Minibinder design against a Bradyrhizobium nuclear transport factor 2 family protein

The target is a nuclear transport factor 2 family protein from an unclassified Bradyrhizobium. Its site is a mostly helical surface where aspartates lie among hydrophobic side chains.

Target sequence: MSSIDLIAIAIDWLDAYRAGDLFIVDCYADDASLQCDCGDKKELRGAHAIAAYWHQRFVETCAGDLIDLQWNGSDVVLHFRASDEILQAVLTFNPDGSLQRSRRALFNNQAAIGTENP

Starting minibinder, 91 residues: QALSDRDMVLFRRFVLKAAGLDPSKMMRDKWRERLASPELQREMAAAEAAGGEKAARRVKKKAFIETRREMSKELERLYKKYLPEFRAKAQ

The two are predicted to dock like this:
């Protein structure tokens, strides 16, 4: 799978997340894992757990604008807005282009947006 | 320094403006049409009857990967068609 193909798949994944489209679930391999660093570290594995996660995620919030995208072999690293935060997603791909793993975490908290000075 | 990093995002935006085509939406629409097709639905139902939910998911996953490959070929055509214009206007 070429880097162009993986980058396109990663953009499609994020665009599904921005649209609240459950297409995002179909991007994952059946035995994939999803990791969320949103408090207690948790790893969800398998088709049912991942589907349930995205169903609930889209009840709560969707992604915003893409900030940055970087490819490093089999991984694509995305930075994007979600609510008032910036998130990092690391998407790890199988040779057939399906997602084997996705990891999301808060990235570079917005202390720099502070409008007050001491 | 891959051409594909930031240039892929900018290129997709350029294609949207120049041709009115959104590659991500094209993929989602193509897959939704395939998934709704009577042919795939019958194949998934037959697989479920024979081997349960796991068998049906395997059929669905194979169809998704095939759909992605077909879309990738179409994207290559768009890339070849619009890349010279994109590069001529590139900063």
């Amino acid at each position: 799978m070429s880097s162009i193909d993986l980058i396109a798949i990663a953009i499609d994944w994020l665009d599904a997340y921005r649209a609240g489209d459950l297409f995002i679930v179909d991007c994952y391999a059946d035995d994939a894992s999803l990791q969320c660093d949103c408090g207690d570290k948790k790893e969800l594995r398998g088709a049912h757990a991942i589907a349930a996660y995205w169903h609930q995620r889209f009840v709560e919030t969707c992604a915003g604008d893409l900030i940055d995208l970087q490819w490093n072999g089999s991984d694509v690293v995305l930075h994007f807005r979600a609510s008032d935060e910036i998130l990092q997603a690391v998407l790890t791909f199988n040779p057939d282009g399906s997602l084997q793993r996705s990891r999301r975490a808060l990235f570079n908290n917005q202390a720099a947006i502070g409008t007050e000075n001491p | 320094q891959a051409l594909s990093d930031r240039d892929m995002v900018l290129f997709r935006r350029f294609v949207l403006k120049a041709a009115g085509l959104d590659p991500s939406k094209m993929m989602r629409d193509k897959w939704r049409e395939r998934l709704a097709s009577p042919e795939l639905q019958r194949e998934m139902a037959a697989a479920e009857a024979a081997g349960g939910e796991k068998a049906a998911r395997r059929v669905k996953k194979k169809a998704f990967i095939e759909t992605r490959r077909e879309m990738s070929k179409e994207l290559e055509r768009l890339y070849k068609k619009y890349l010279p214009e994109f590069r001529a206007k590139a900063q």

All structures and binding effects described here are computed predictions, not measurements. Each candidate makes one swap in the parent sequence, meaning the best design so far, and is compared with it.

Candidate 1. With F64→R, the binder is predicted to be far looser than the parent sequence. In binder helix 4, F64 rests against target F23, D26 and C27, whereas the arginine variant cannot be placed with confidence. This patch probably needs a nonpolar ring more than a charge to complement the aspartate. F64 stays.

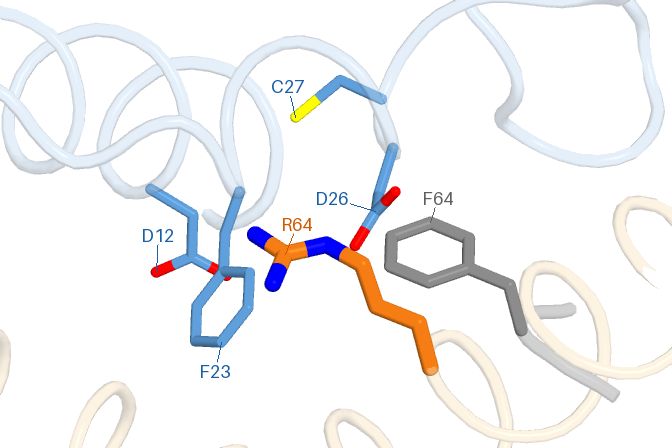
F64→R near target D12, F23, D26 and C27, with the old side chain gray, the new one orange and target residues blue. Dashes in these pictures mark polar contacts in a single prediction; the text counts only contacts that most of the models share.

Candidate 2. When R57→E is applied, modelled binding is about unchanged. The helix 4 arginine lies against target D30 and A47; glutamate instead puts a negative charge near D30, while binder D5 gains contact with target L69. The like charges seem tolerable here, but the swap is not kept.

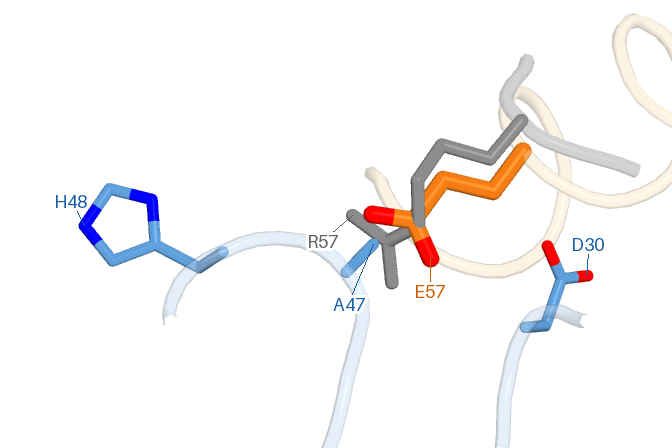
R57→E beside target D30, A47 and H48.

Candidate 3. Against the target, the R68→L variant is predicted to perform far worse than the parent sequence. R68, in helix 4, touches target I9 and forms a salt bridge with target D12. Leucine meets target I9 and G97 but cannot pair with an acid. Among other shifts, binder S24 loses its hydrogen bond to target D12, so lost polar bonding may explain the drop. R68 stays.

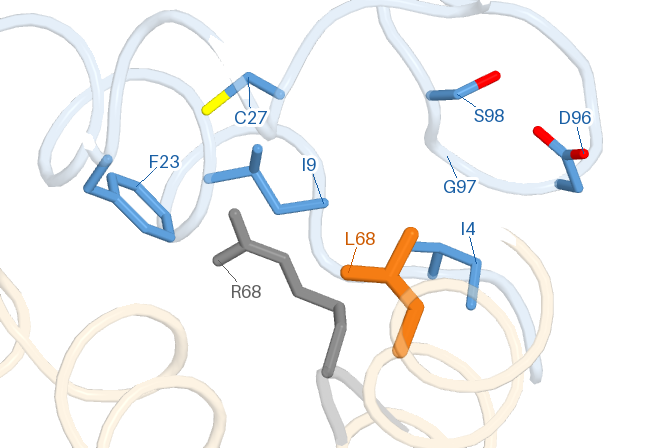
R68→L with target I9, G97 and surrounding residues.

Candidate 4. The swap is E53→N, and predicted affinity is maintained. The helix 4 glutamate hydrogen-bonds to target H48, while asparagine finds no lasting partner; binder D5 again picks up target L69. The histidine bond appears dispensable. The parent sequence is unchanged.

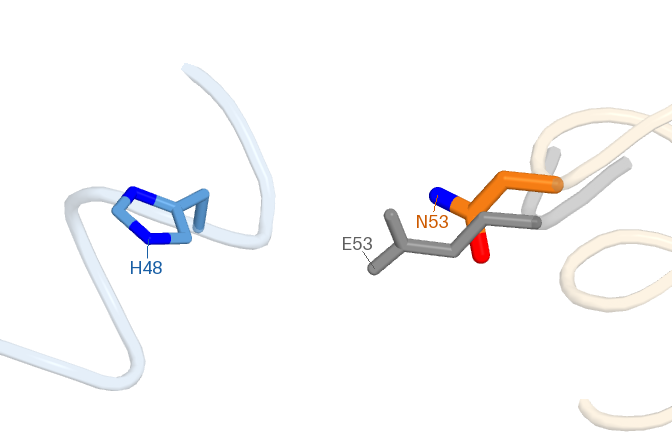
E53→N beside target H48.

Candidate 5. Compared with the parent sequence, I65→E is computed to be equivalent. The helix 4 isoleucine leans on target D96, and glutamate replaces that contact with neighbouring like charges. A new salt bridge between binder R57 and target D30 may offset any cost. I65 stays.

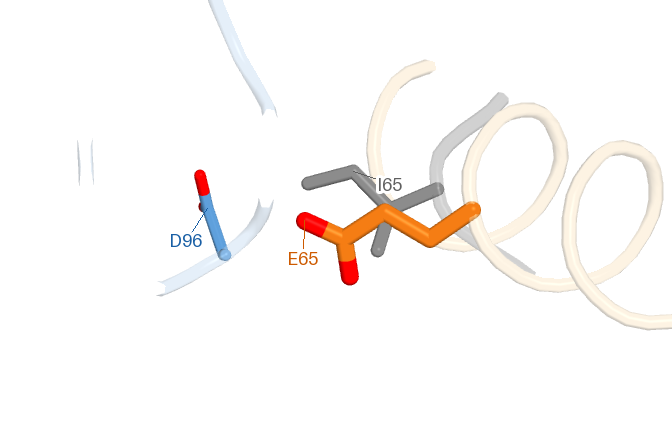
I65→E beside target D96.

Candidate 6. With D5→P, the binder is predicted to be tighter than the parent sequence. Binder D5, early in helix 1, only grazes target I7, L69 and W71, whereas proline settles against I7 and L69. A nonpolar ring plausibly suits this hydrophobic patch better than a carboxylate, and proline is usually well tolerated in a helix's first turn. The swap is carried forward.

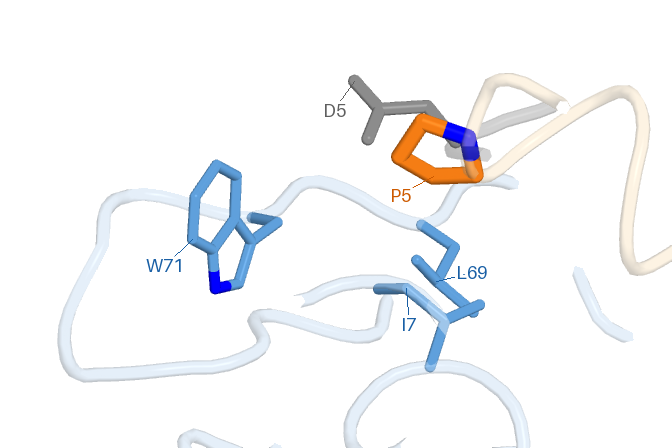
D5→P near target I7, L69 and W71.

Candidate 7. When S24→N is applied, binding is expected to weaken. The helix 2 serine sits against target D12 and D15 and hydrogen-bonds to both, but asparagine only brushes D15. Packing also slips between binder P5 and target I7, and between binder W31 and target D26, though binder Y79 reaches target I4. A small hydroxyl probably fits between the acids where an amide cannot. S24 stays.

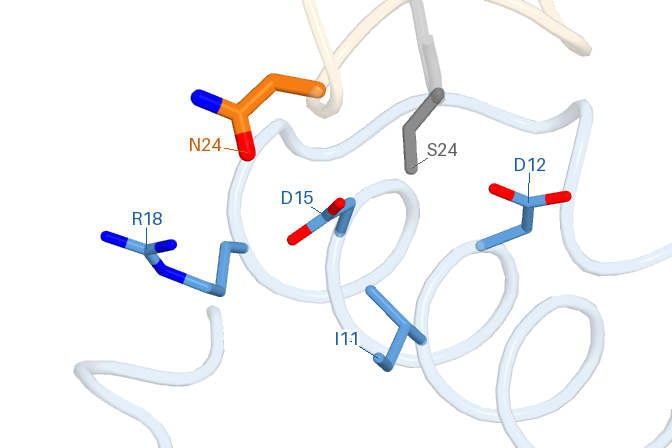
S24→N near target I11, D12, D15 and R18.

Candidate 8. The K61→R variant is modelled as performing on par with the parent sequence. Either side chain reaches from helix 4 to hydrogen-bond with the backbone of target D26 and Y28. Arginine adds a salt bridge to target D30, while binder W31 loses its packing against target D26. Both cationic donors seem adequate, and K61 is retained.

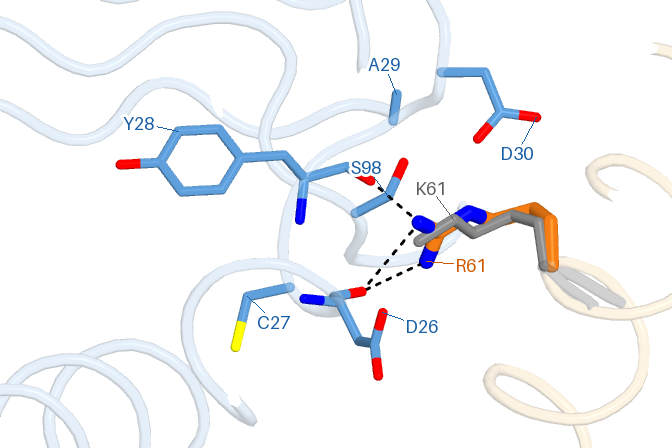
K61→R with target D26, Y28, D30 and their neighbours.

Candidate 9. The swap is L35→V, and computed affinity holds level. Neither side chain makes a stable target contact from this helix 2 position, which fits the lack of effect. L35 stays.

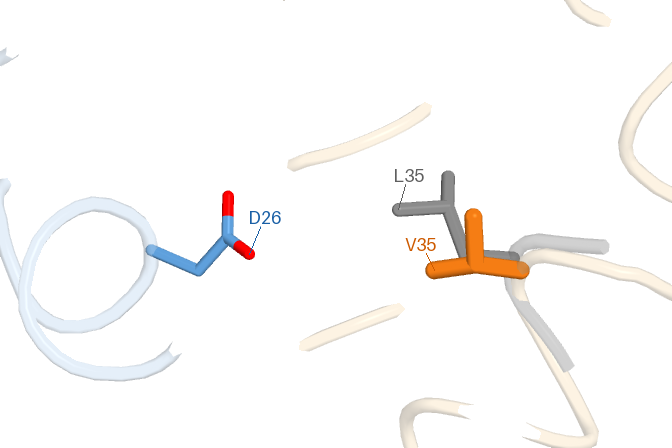
L35→V with target D26.

Candidate 10. Set against the parent sequence, R68→W is predicted to be worse. In the current parent, R68 contacts target I9 without a steady salt bridge. Tryptophan spreads over target D5, A8 and I9 and hydrogen-bonds to target D12. Binder I65 loses target D96, while binder R57 pairs with target D30. Broader contact does not help, perhaps because this acidic region favors a positive charge. The swap is dropped.

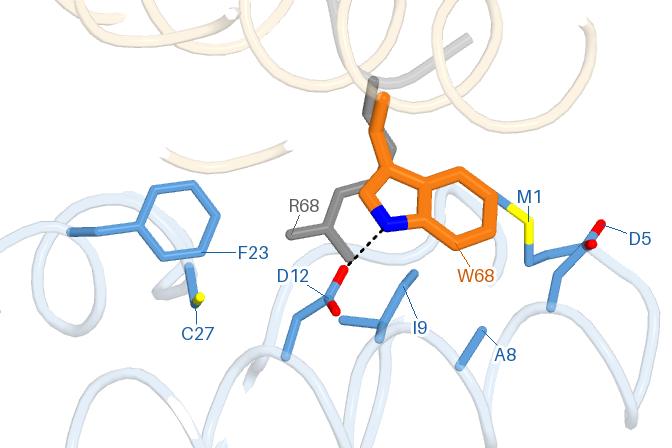
R68→W with target D5, A8, I9, D12 and nearby residues.

Candidate 11. With L3→F, the binder is predicted to be about as tight as the parent sequence. Leucine in the binder's N-terminal loop only skims target I4, and the larger ring does the same. L3 stays.

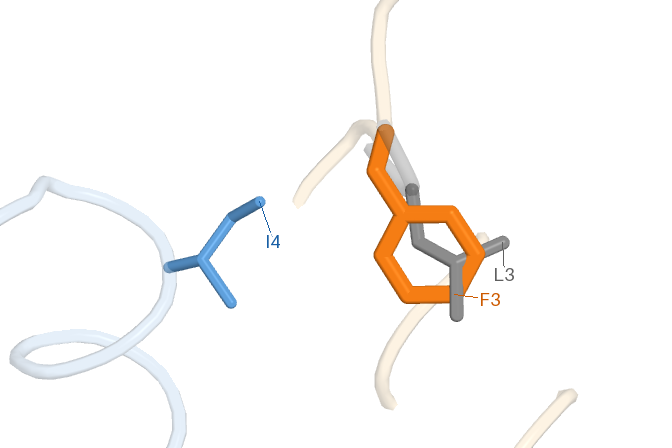
L3→F beside target I4.

Candidate 12. When W31→S is applied, modelled binding weakens sharply. The helix 2 tryptophan covers target F23 and D26 and hydrogen-bonds to D26. Serine keeps only the F23 contact, probably being too short to reach the acid. Other changes include binder P5 leaving target I7 and binder V9 leaving target L66, so the disturbance seems to spread to helix 1. W31 stays.

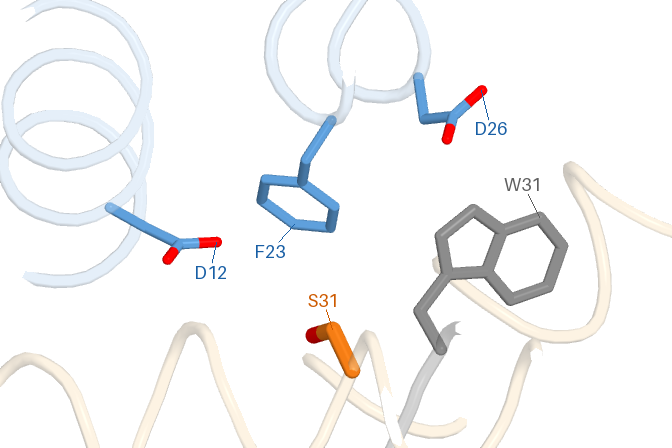
W31→S near target D12, F23 and D26.

Candidate 13. Against the target, the W31→H variant is predicted to match the parent sequence. Histidine preserves both the packing against target F23 and D26 and the hydrogen bond to D26, and binder R57 gains a salt bridge to target D30. Together with the serine result, this suggests that a ring with an NH donor matters more than tryptophan's full bulk. W31 is retained.

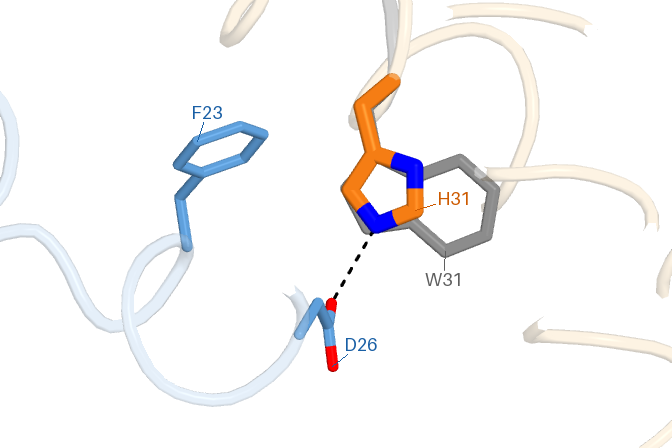
W31→H beside target F23 and D26.

Candidate 14. The swap is R58→E, and expected affinity is maintained. Both side chains make only glancing contact with target D30 from helix 4, and binder R57 forms a salt bridge with that aspartate in the variant. Position 58 seems too peripheral for a charge reversal to matter. R58 stays.

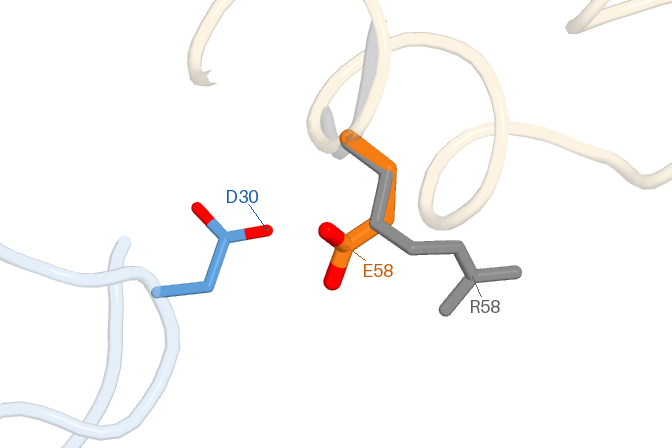
R58→E with target D30.

Candidate 15. Relative to the parent sequence, R68→K is computed to be worse. Lysine keeps the positive charge but scarcely reaches target I9, which arginine lies against. Charge alone therefore appears insufficient. With leucine and tryptophan also falling short, the position probably needs arginine's combination of reach, charge and a flat guanidinium group. R68 stays.

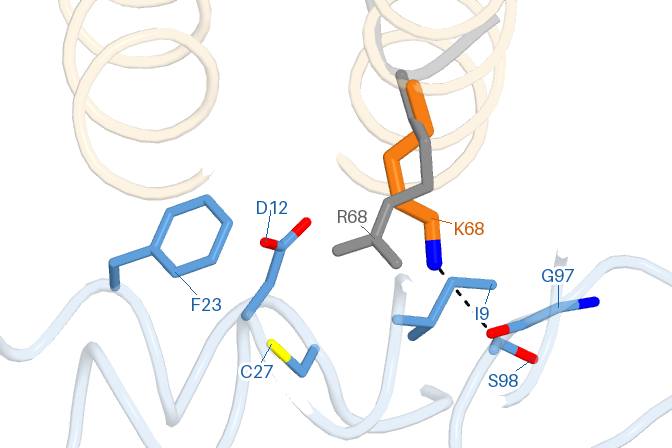
R68→K with target I9, D12 and surrounding residues.

Candidate 16. With Y82→R, the binder is predicted to be tighter than the parent sequence. Neither residue holds a target contact from this position late in helix 4, so local contacts do not explain the gain. The changes appear in helix 1: binder P5 moves from target I7 and L69 to S3, binder M8 leaves target I7, and binder R6 meets target L69 and hydrogen-bonds to its backbone. An indirect shift of that helix, or long-range attraction to the acidic target, may be responsible. The swap is carried forward.

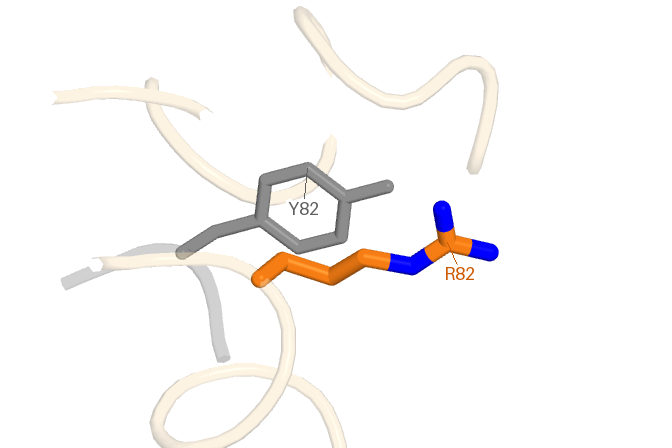
Y82→R, with no target residue close enough to be drawn.

Candidate 17. When I65→M is applied, binding is expected to remain much the same. Contact moves from target D96 to G97; binder R57 gains a salt bridge to target D30, and binder S72 loses its hydrogen bond to target D5. As with glutamate, the position appears permissive. I65 stays.

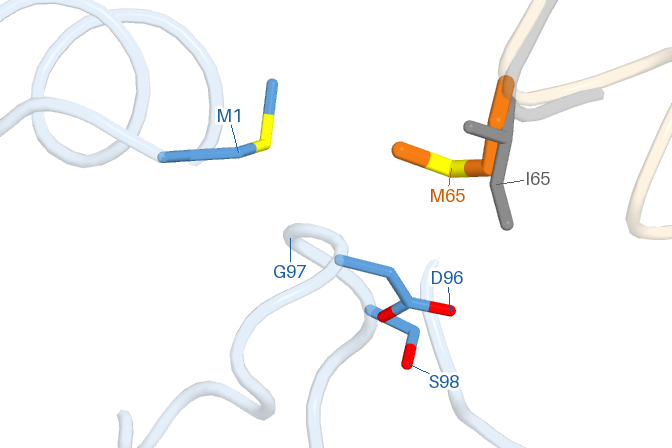
I65→M near target M1, D96, G97 and S98.

The best design overall is candidate 16, which carries D5→P and Y82→R. It is predicted to bind far better than the starting design, and its interface is modelled with confidence.

Final sequence: QALSPRDMVLFRRFVLKAAGLDPSKMMRDKWRERLASPELQREMAAAEAAGGEKAARRVKKKAFIETRREMSKELERLYKKRLPEFRAKAQ

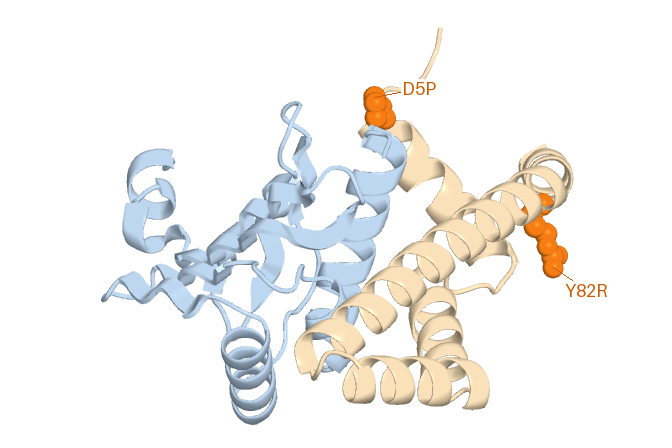
The final complex, with the target pale blue, the binder pale orange and the side chains changed by D5→P and Y82→R as orange spheres.

The predictions favor a binder that covers target F23 with rings and offers hydrogen-bond donors and positive charges to the aspartates around it. Of the binder positions tested, 24, 31, 64 and 68 carry the interface. They favor a small hydroxyl at 24 beside target D12 and D15, tryptophan or histidine at 31 to bond with target D26, phenylalanine at 64 against target F23 and C27, and arginine at 68 by target I9 and D12. The final model also has salt bridges from binder R6, R13, R28 and R32 to target aspartates, though no swap tests their importance.

Outside this core, the predictions prefer proline to aspartate at binder position 5 and arginine to tyrosine at 82, the latter without direct contact. Binder positions 3, 35, 53, 57, 58, 61 and 65 tolerate the swaps tried but gain nothing from them. The changes to avoid, by predicted binding, are arginine at 64, serine at 31 and leucine at 68 above all, followed by asparagine at 24 and tryptophan or lysine at 68.